User: What is this target, and where does the antibody Fv sit on it?
Target: MNSGDTLTLELPKVTRSTLALYAGASGDHNPVHIDIDACTAVGIPDVFAHGMLSMAYLGRLLTNYVAQERIRSYNVRFSAITPVNSTPSCTGTVVKVENGLAHLDLTVTLPDGTVTLQGSAVVTAN
Starting Fv: VH: QVQLVQSGAEVKKPGASVKVSCKAFGYTFTDYVMHWVRQAPGQGLEWVGWIFPESGRTNYAQKFQGRVTMTRDTSISTAYMELSRLRSDDTAVYYCARSIGYDGTLDIWGQGTMVTVSS VL: DIQMTQSPSSVSASVGDRVTIACRASESLGPRLNWYQQRPGKAPQLLIYAADVLQSGVPSRFSGSGSGTDFTLTINSLQPEDFATYYCQQGMLAPITFGGGTKLEIK

Reply: It is a subunit of a bacterial beta-hydroxyacyl-[acyl-carrier-protein] dehydratase. The site combines hydrophobic loop residues (I44, P45, F48, I81, P83) with the stretch from D112 to V115 and a strand bearing R77.

Binder residues take the prefix H: or L: for the heavy or light chain, and target residues take none. Numbering is sequential along each chain. All structures and outcomes here come from comparing computed predictions, and none is measured.

User: Are L:P31Q, L:Y49W and L:A50W together likely to make the binder stickier?

Reply: No, likely far less sticky. Originally, L:Y49 hydrogen-bonds to the V115 backbone, L:A50 rests against S79 and bonds through its backbone to R77, and L:P31 grazes R77 and F78. The variant has no reliable placement. Two tryptophans may crowd this edge, though the round isolates no replacement. The starting design remains the reference, meaning the best so far.

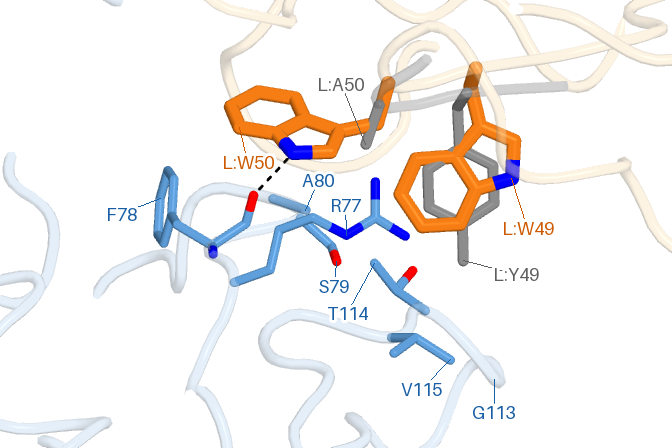
L:A50W and L:Y49W near R77, S79, T114 and V115, with old side chains gray, new ones orange and target residues blue. Each close-up shows one of several predicted models, with close polar atoms joined by dashes; the text follows the consensus of the predictions, so the two can differ.

User: True or false: H:E54Y with H:D103F would cost some binding.

Reply: False; it gains predicted binding and becomes the reference. In CDR-H2, H:E54 puts a negative charge near D46, whereas neutral tyrosine just brushes D46 and R16. In CDR-H3, H:D103 contacts I81, while phenylalanine also reaches I44 and F48. Less repulsion and more hydrophobic burial could both contribute. Elsewhere, H:Y102 gains a hydrogen bond to the V47 backbone, while those from H:W50 to G43 and L:A50 to R77 disappear.

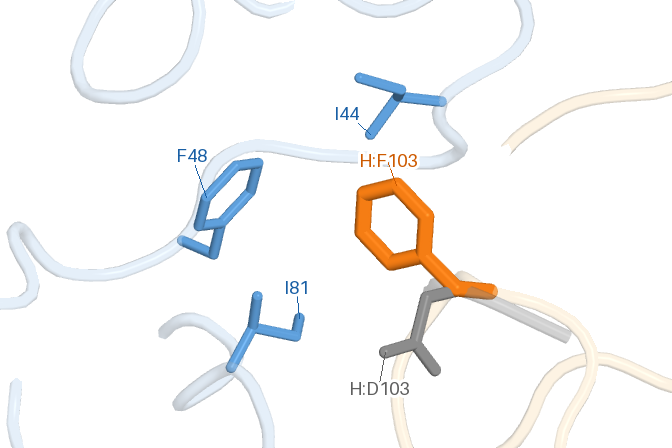
H:D103F with target residues I44, F48 and I81.

User: Does the variant with H:Y32P and L:V53W bind less well than the reference?

Reply: Yes, far less well in the prediction. H:Y32 lies against D112 and hydrogen-bonds to it, and L:V53 sits on V115. Proline cannot supply that bond, and tryptophan may be too large. The variant cannot be placed confidently, and either replacement could be responsible.

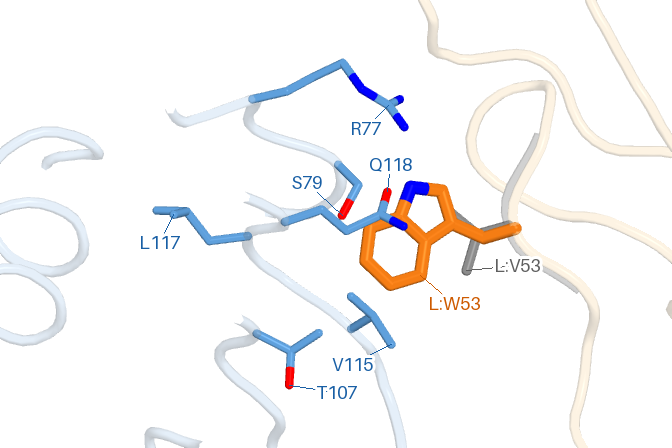
L:V53W laid onto the reference pose, near R77, S79, V115 and Q118.

User: Would ordering H:F52N, H:I100R and H:Y102P together give me a better binder?

Reply: No, a much worse one is expected. In the reference, H:F52 covers P45 and D46, H:I100 meets T114, and H:Y102 nestles among I44, P45, D46, F48, I81 and P83. No dependable arrangement emerges for the variant. Losing both rings plausibly strips away central packing, but arginine's effect cannot be separated out.

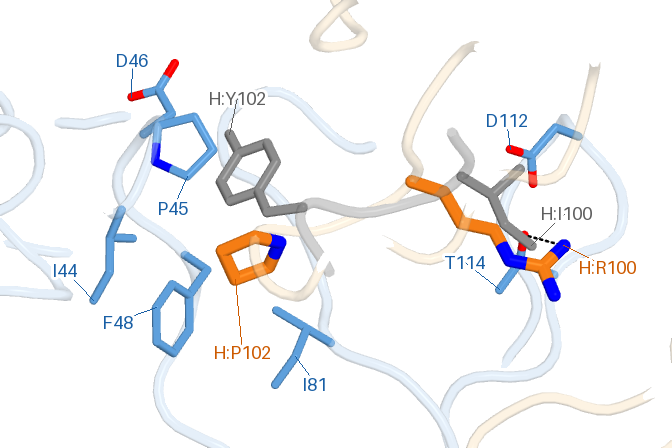
H:Y102P and H:I100R with target residues P45, F48, I81, D112 and T114.

User: Is L:R32I likely to make the binder stickier?

Reply: No, likely less sticky. This CDR-L1 arginine only skims I81, and isoleucine makes no consistent target contact. So small a contact change doesn't explain the decline.

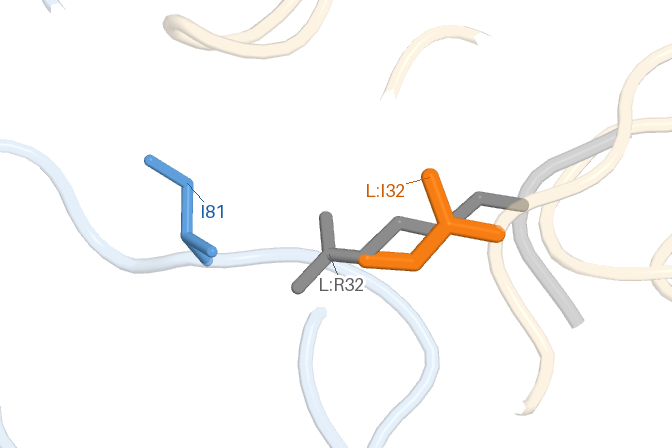
L:R32I beside target residue I81.

User: True or false: L:V53T would cost some binding.

Reply: True, much of the predicted binding is lost. L:V53, in CDR-L2, presses against V115, while the threonine variant has no trustworthy placement. Threonine has nearly valine's shape but trades a methyl for a hydroxyl, which suggests that this contact needs to be nonpolar.

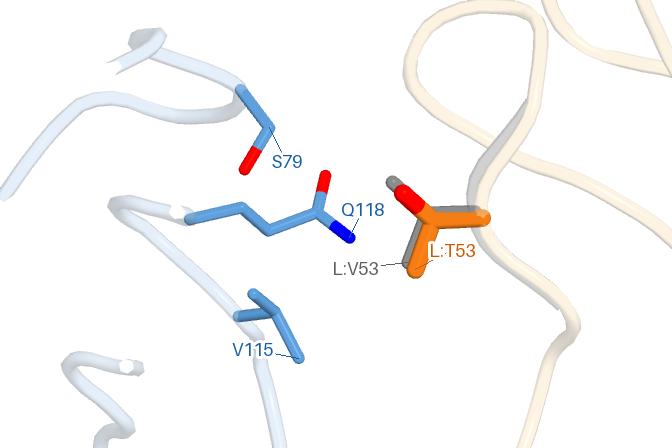
L:V53T laid onto the reference pose, near S79, V115 and Q118.

User: Does the H:F103D variant bind less well than the reference?

Reply: Yes, it is predicted to bind far less well. The ring against I44, F48 and I81 gives way to a short, charged side chain, and the docking becomes uncertain. Lost hydrophobic burial is a likely cause. Yet the starting design docks with aspartate here, so the need for the ring seems to depend on other residues.

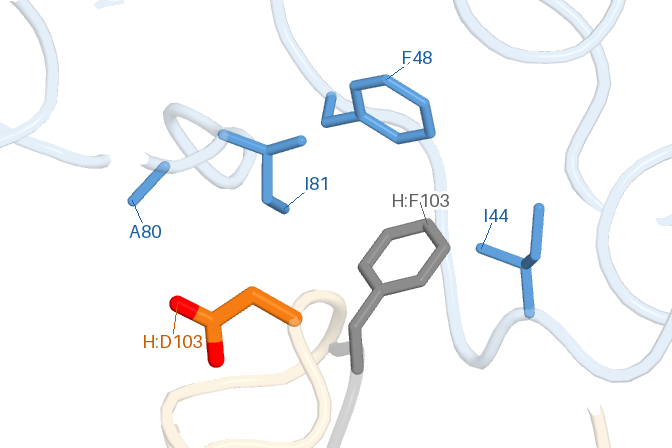
H:F103D laid onto the reference pose, near I44, F48, A80 and I81.

User: Would ordering H:F52Y, H:Y54N and H:Y102F together give me a better binder?

Reply: Yes, a better binder by prediction, and all three carry forward. H:Y52 keeps the ring contact with P45 and D46. H:N54 gives up tyrosine's light touch on R16 and D46. H:F102 retains the same packing partners but loses the hydrogen bond to V47. With no new contact appearing, the gain is unexplained, and no single replacement earns the credit.

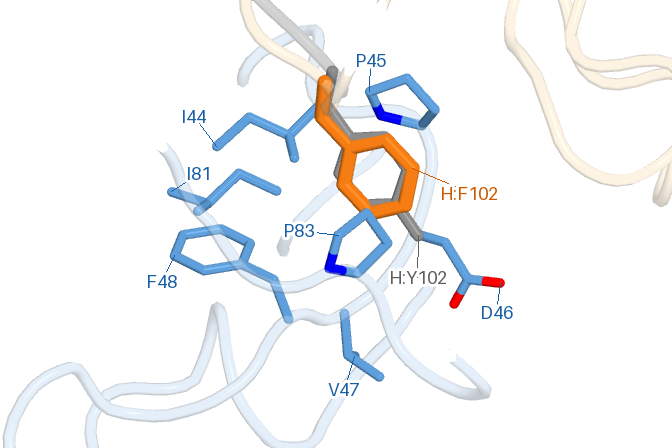
H:Y102F among target residues I44, P45, D46, V47, F48, I81 and P83.

User: Are H:Y52F, H:I100L and H:F102Y together likely to make it stickier?

Reply: No, likely about unchanged, so the reference stays. H:F52 keeps P45 but loses D46. Where isoleucine rests on T114, H:L100 only grazes T114 and D112. H:Y102 regains the V47 backbone bond. These changes may offset one another, or each may matter little.

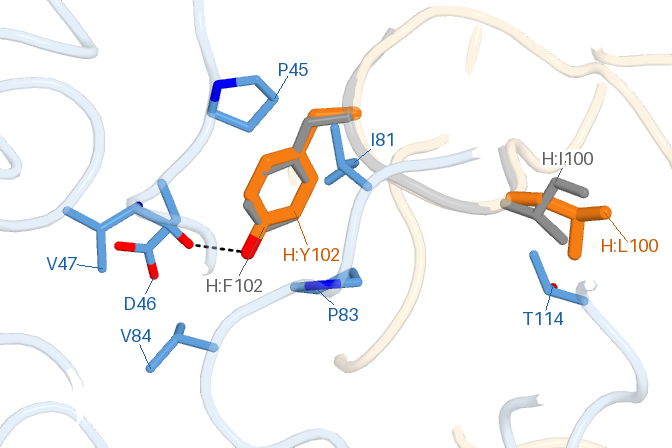
H:F102Y and H:I100L with target residues P45, D46, V47, I81 and T114.

User: True or false: combining H:Y52R, H:F102I and L:R32N would cost some binding.

Reply: True, the predicted loss is large. The round removes the ring over P45 and D46, the ring reaching between I44, F48 and P83, and the arginine that brushes I81. The variant finds no convincing fit. Isoleucine is hydrophobic but may be a poor substitute for a broad, flat ring, although the other replacements could matter as much.

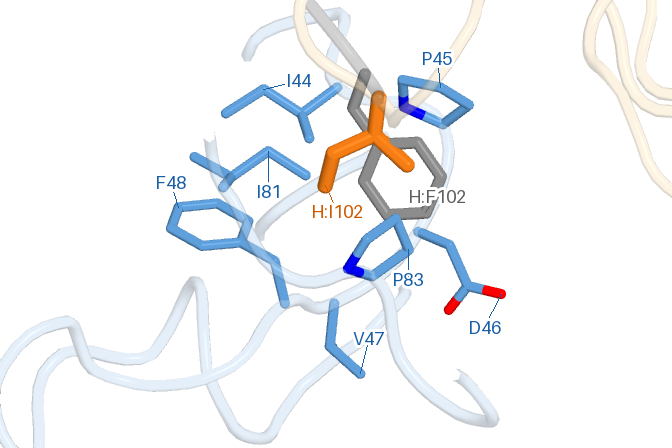
H:F102I among target residues I44, P45, F48, I81 and P83.

User: Does the H:I100K variant bind less well than the reference?

Reply: No, it is predicted to bind better, and it becomes the reference. Like isoleucine, lysine lies against T114, but it also forms a hydrogen bond there. A long carbon chain with a polar tip plausibly suits threonine's mixed character. The gain comes despite H:R57 losing contact with I36 and H:D107 now sitting near the similarly charged D112.

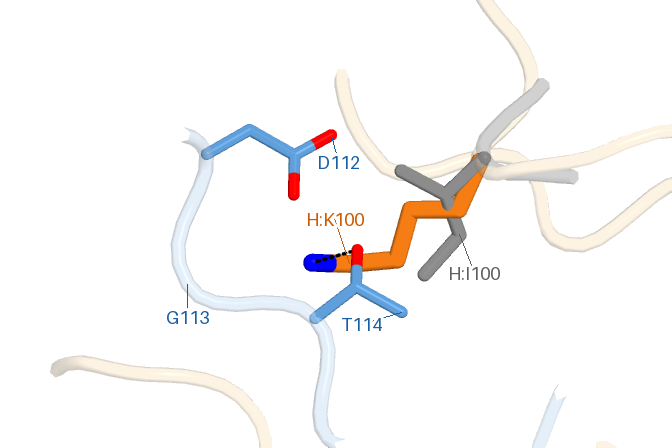
H:I100K beside target residues D112, G113 and T114.

User: Would ordering H:F102Y, H:F103D and L:V53I together give me a better binder?

Reply: No, a roughly equivalent one is expected, so the reference holds. H:Y102 adds the V47 backbone bond. H:D103 gives up I44 and F48 but contacts A80 and I81, hydrogen-bonding to the I81 backbone. L:I53 keeps V115 and reaches Q118. Elsewhere, H:W50 picks up G43 and H:R57 regains I36. These additions may compensate for the missing ring, so aspartate is tolerable in this setting.

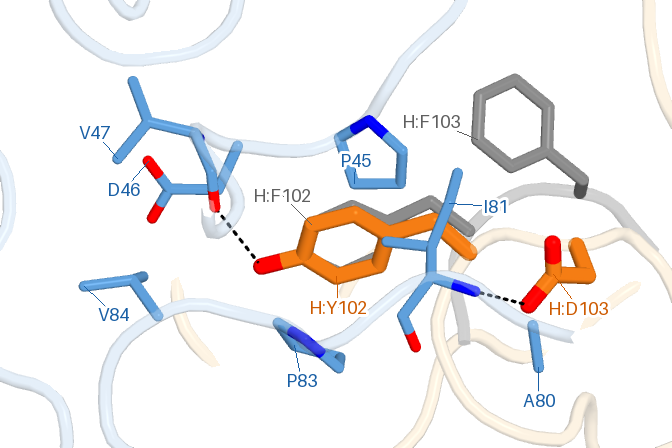
H:F102Y and H:F103D with target residues P45, V47, A80, I81 and P83.

User: Is L:Y49I likely to make the binder stickier?

Reply: No, likely far less sticky. This framework tyrosine leans on T114 and hydrogen-bonds to the V115 backbone. Isoleucine, shorter and without a hydroxyl, holds no lasting contact. H:K100 also loses its hold on T114 and H:F103 loses F48, although H:R57 recovers I36. The tyrosine therefore seems to help seat CDR-H3 as well.

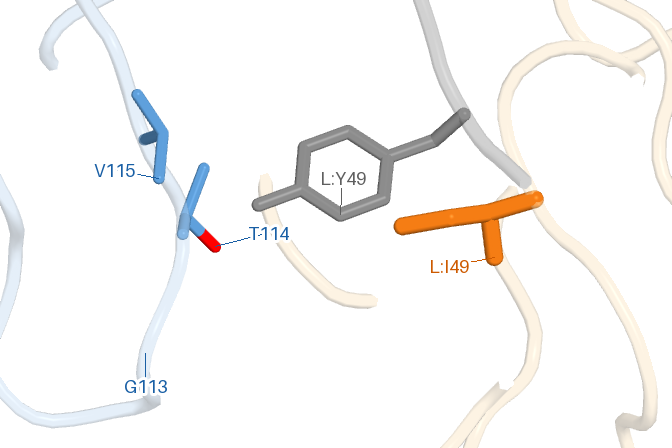
L:Y49I beside target residues G113, T114 and V115.

User: True or false: H:F102Y alone would cost some binding.

Reply: False; predicted binding is retained at about the same level, and the reference stays. Tyrosine keeps phenylalanine's packing partners and adds the V47 backbone bond. The ring apparently does the work, with the bond perhaps only repaying the cost of taking a hydroxyl out of water.

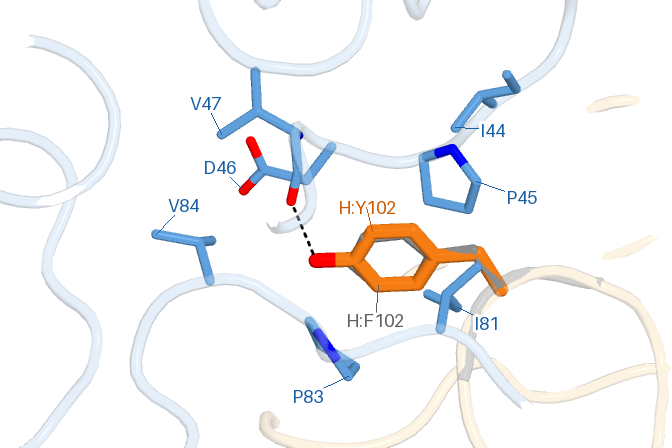
H:F102Y among target residues I44, P45, D46, V47, I81 and P83.

User: Which design is best overall?

Reply: The one carrying H:F52Y, H:E54N, H:I100K, H:Y102F and H:D103F, with the light chain unchanged. Its predicted binding is far better than the starting design's, and its interface is modelled confidently.
Final Fv: VH: QVQLVQSGAEVKKPGASVKVSCKAFGYTFTDYVMHWVRQAPGQGLEWVGWIYPNSGRTNYAQKFQGRVTMTRDTSISTAYMELSRLRSDDTAVYYCARSKGFFGTLDIWGQGTMVTVSS VL: DIQMTQSPSSVSASVGDRVTIACRASESLGPRLNWYQQRPGKAPQLLIYAADVLQSGVPSRFSGSGSGTDFTLTINSLQPEDFATYYCQQGMLAPITFGGGTKLEIK

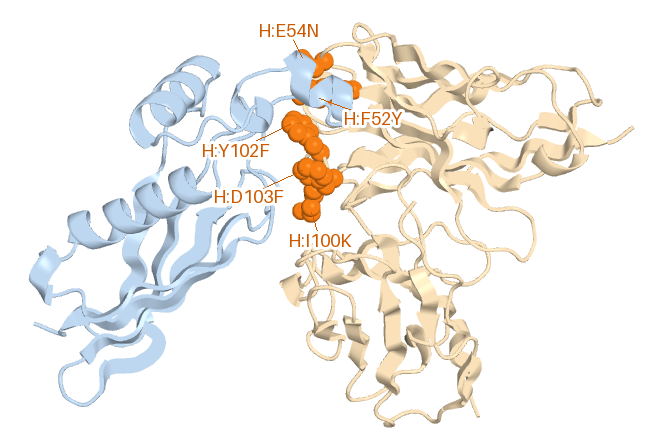
The whole final complex, with the target pale blue, the binder pale orange and side chains that differ from the start as orange spheres.

User: What does this target want from a binder?

Reply: The predictions favor aromatic rings on its hydrophobic loops: phenylalanine or tyrosine at H:102 and H:52, alongside H:W50. Phenylalanine suits H:103, where aspartate works only in some settings. A neutral H:54 near D46 accompanies improvement, though its effect is never isolated.

Around T114 and V115, they favor lysine at H:100, tyrosine at L:49 and a modest nonpolar side chain at L:53, valine or possibly isoleucine. The best design also keeps polar links from H:Y32 to D112, H:R57 to T40 and L:D52 to R77.

They argue against threonine at L:53 and isoleucine at L:49 or L:32. Less certainly, because those replacements come in groups, they also disfavor tryptophans around CDR-L2, prolines at H:32 or H:102, and removing the rings at H:52 and H:102.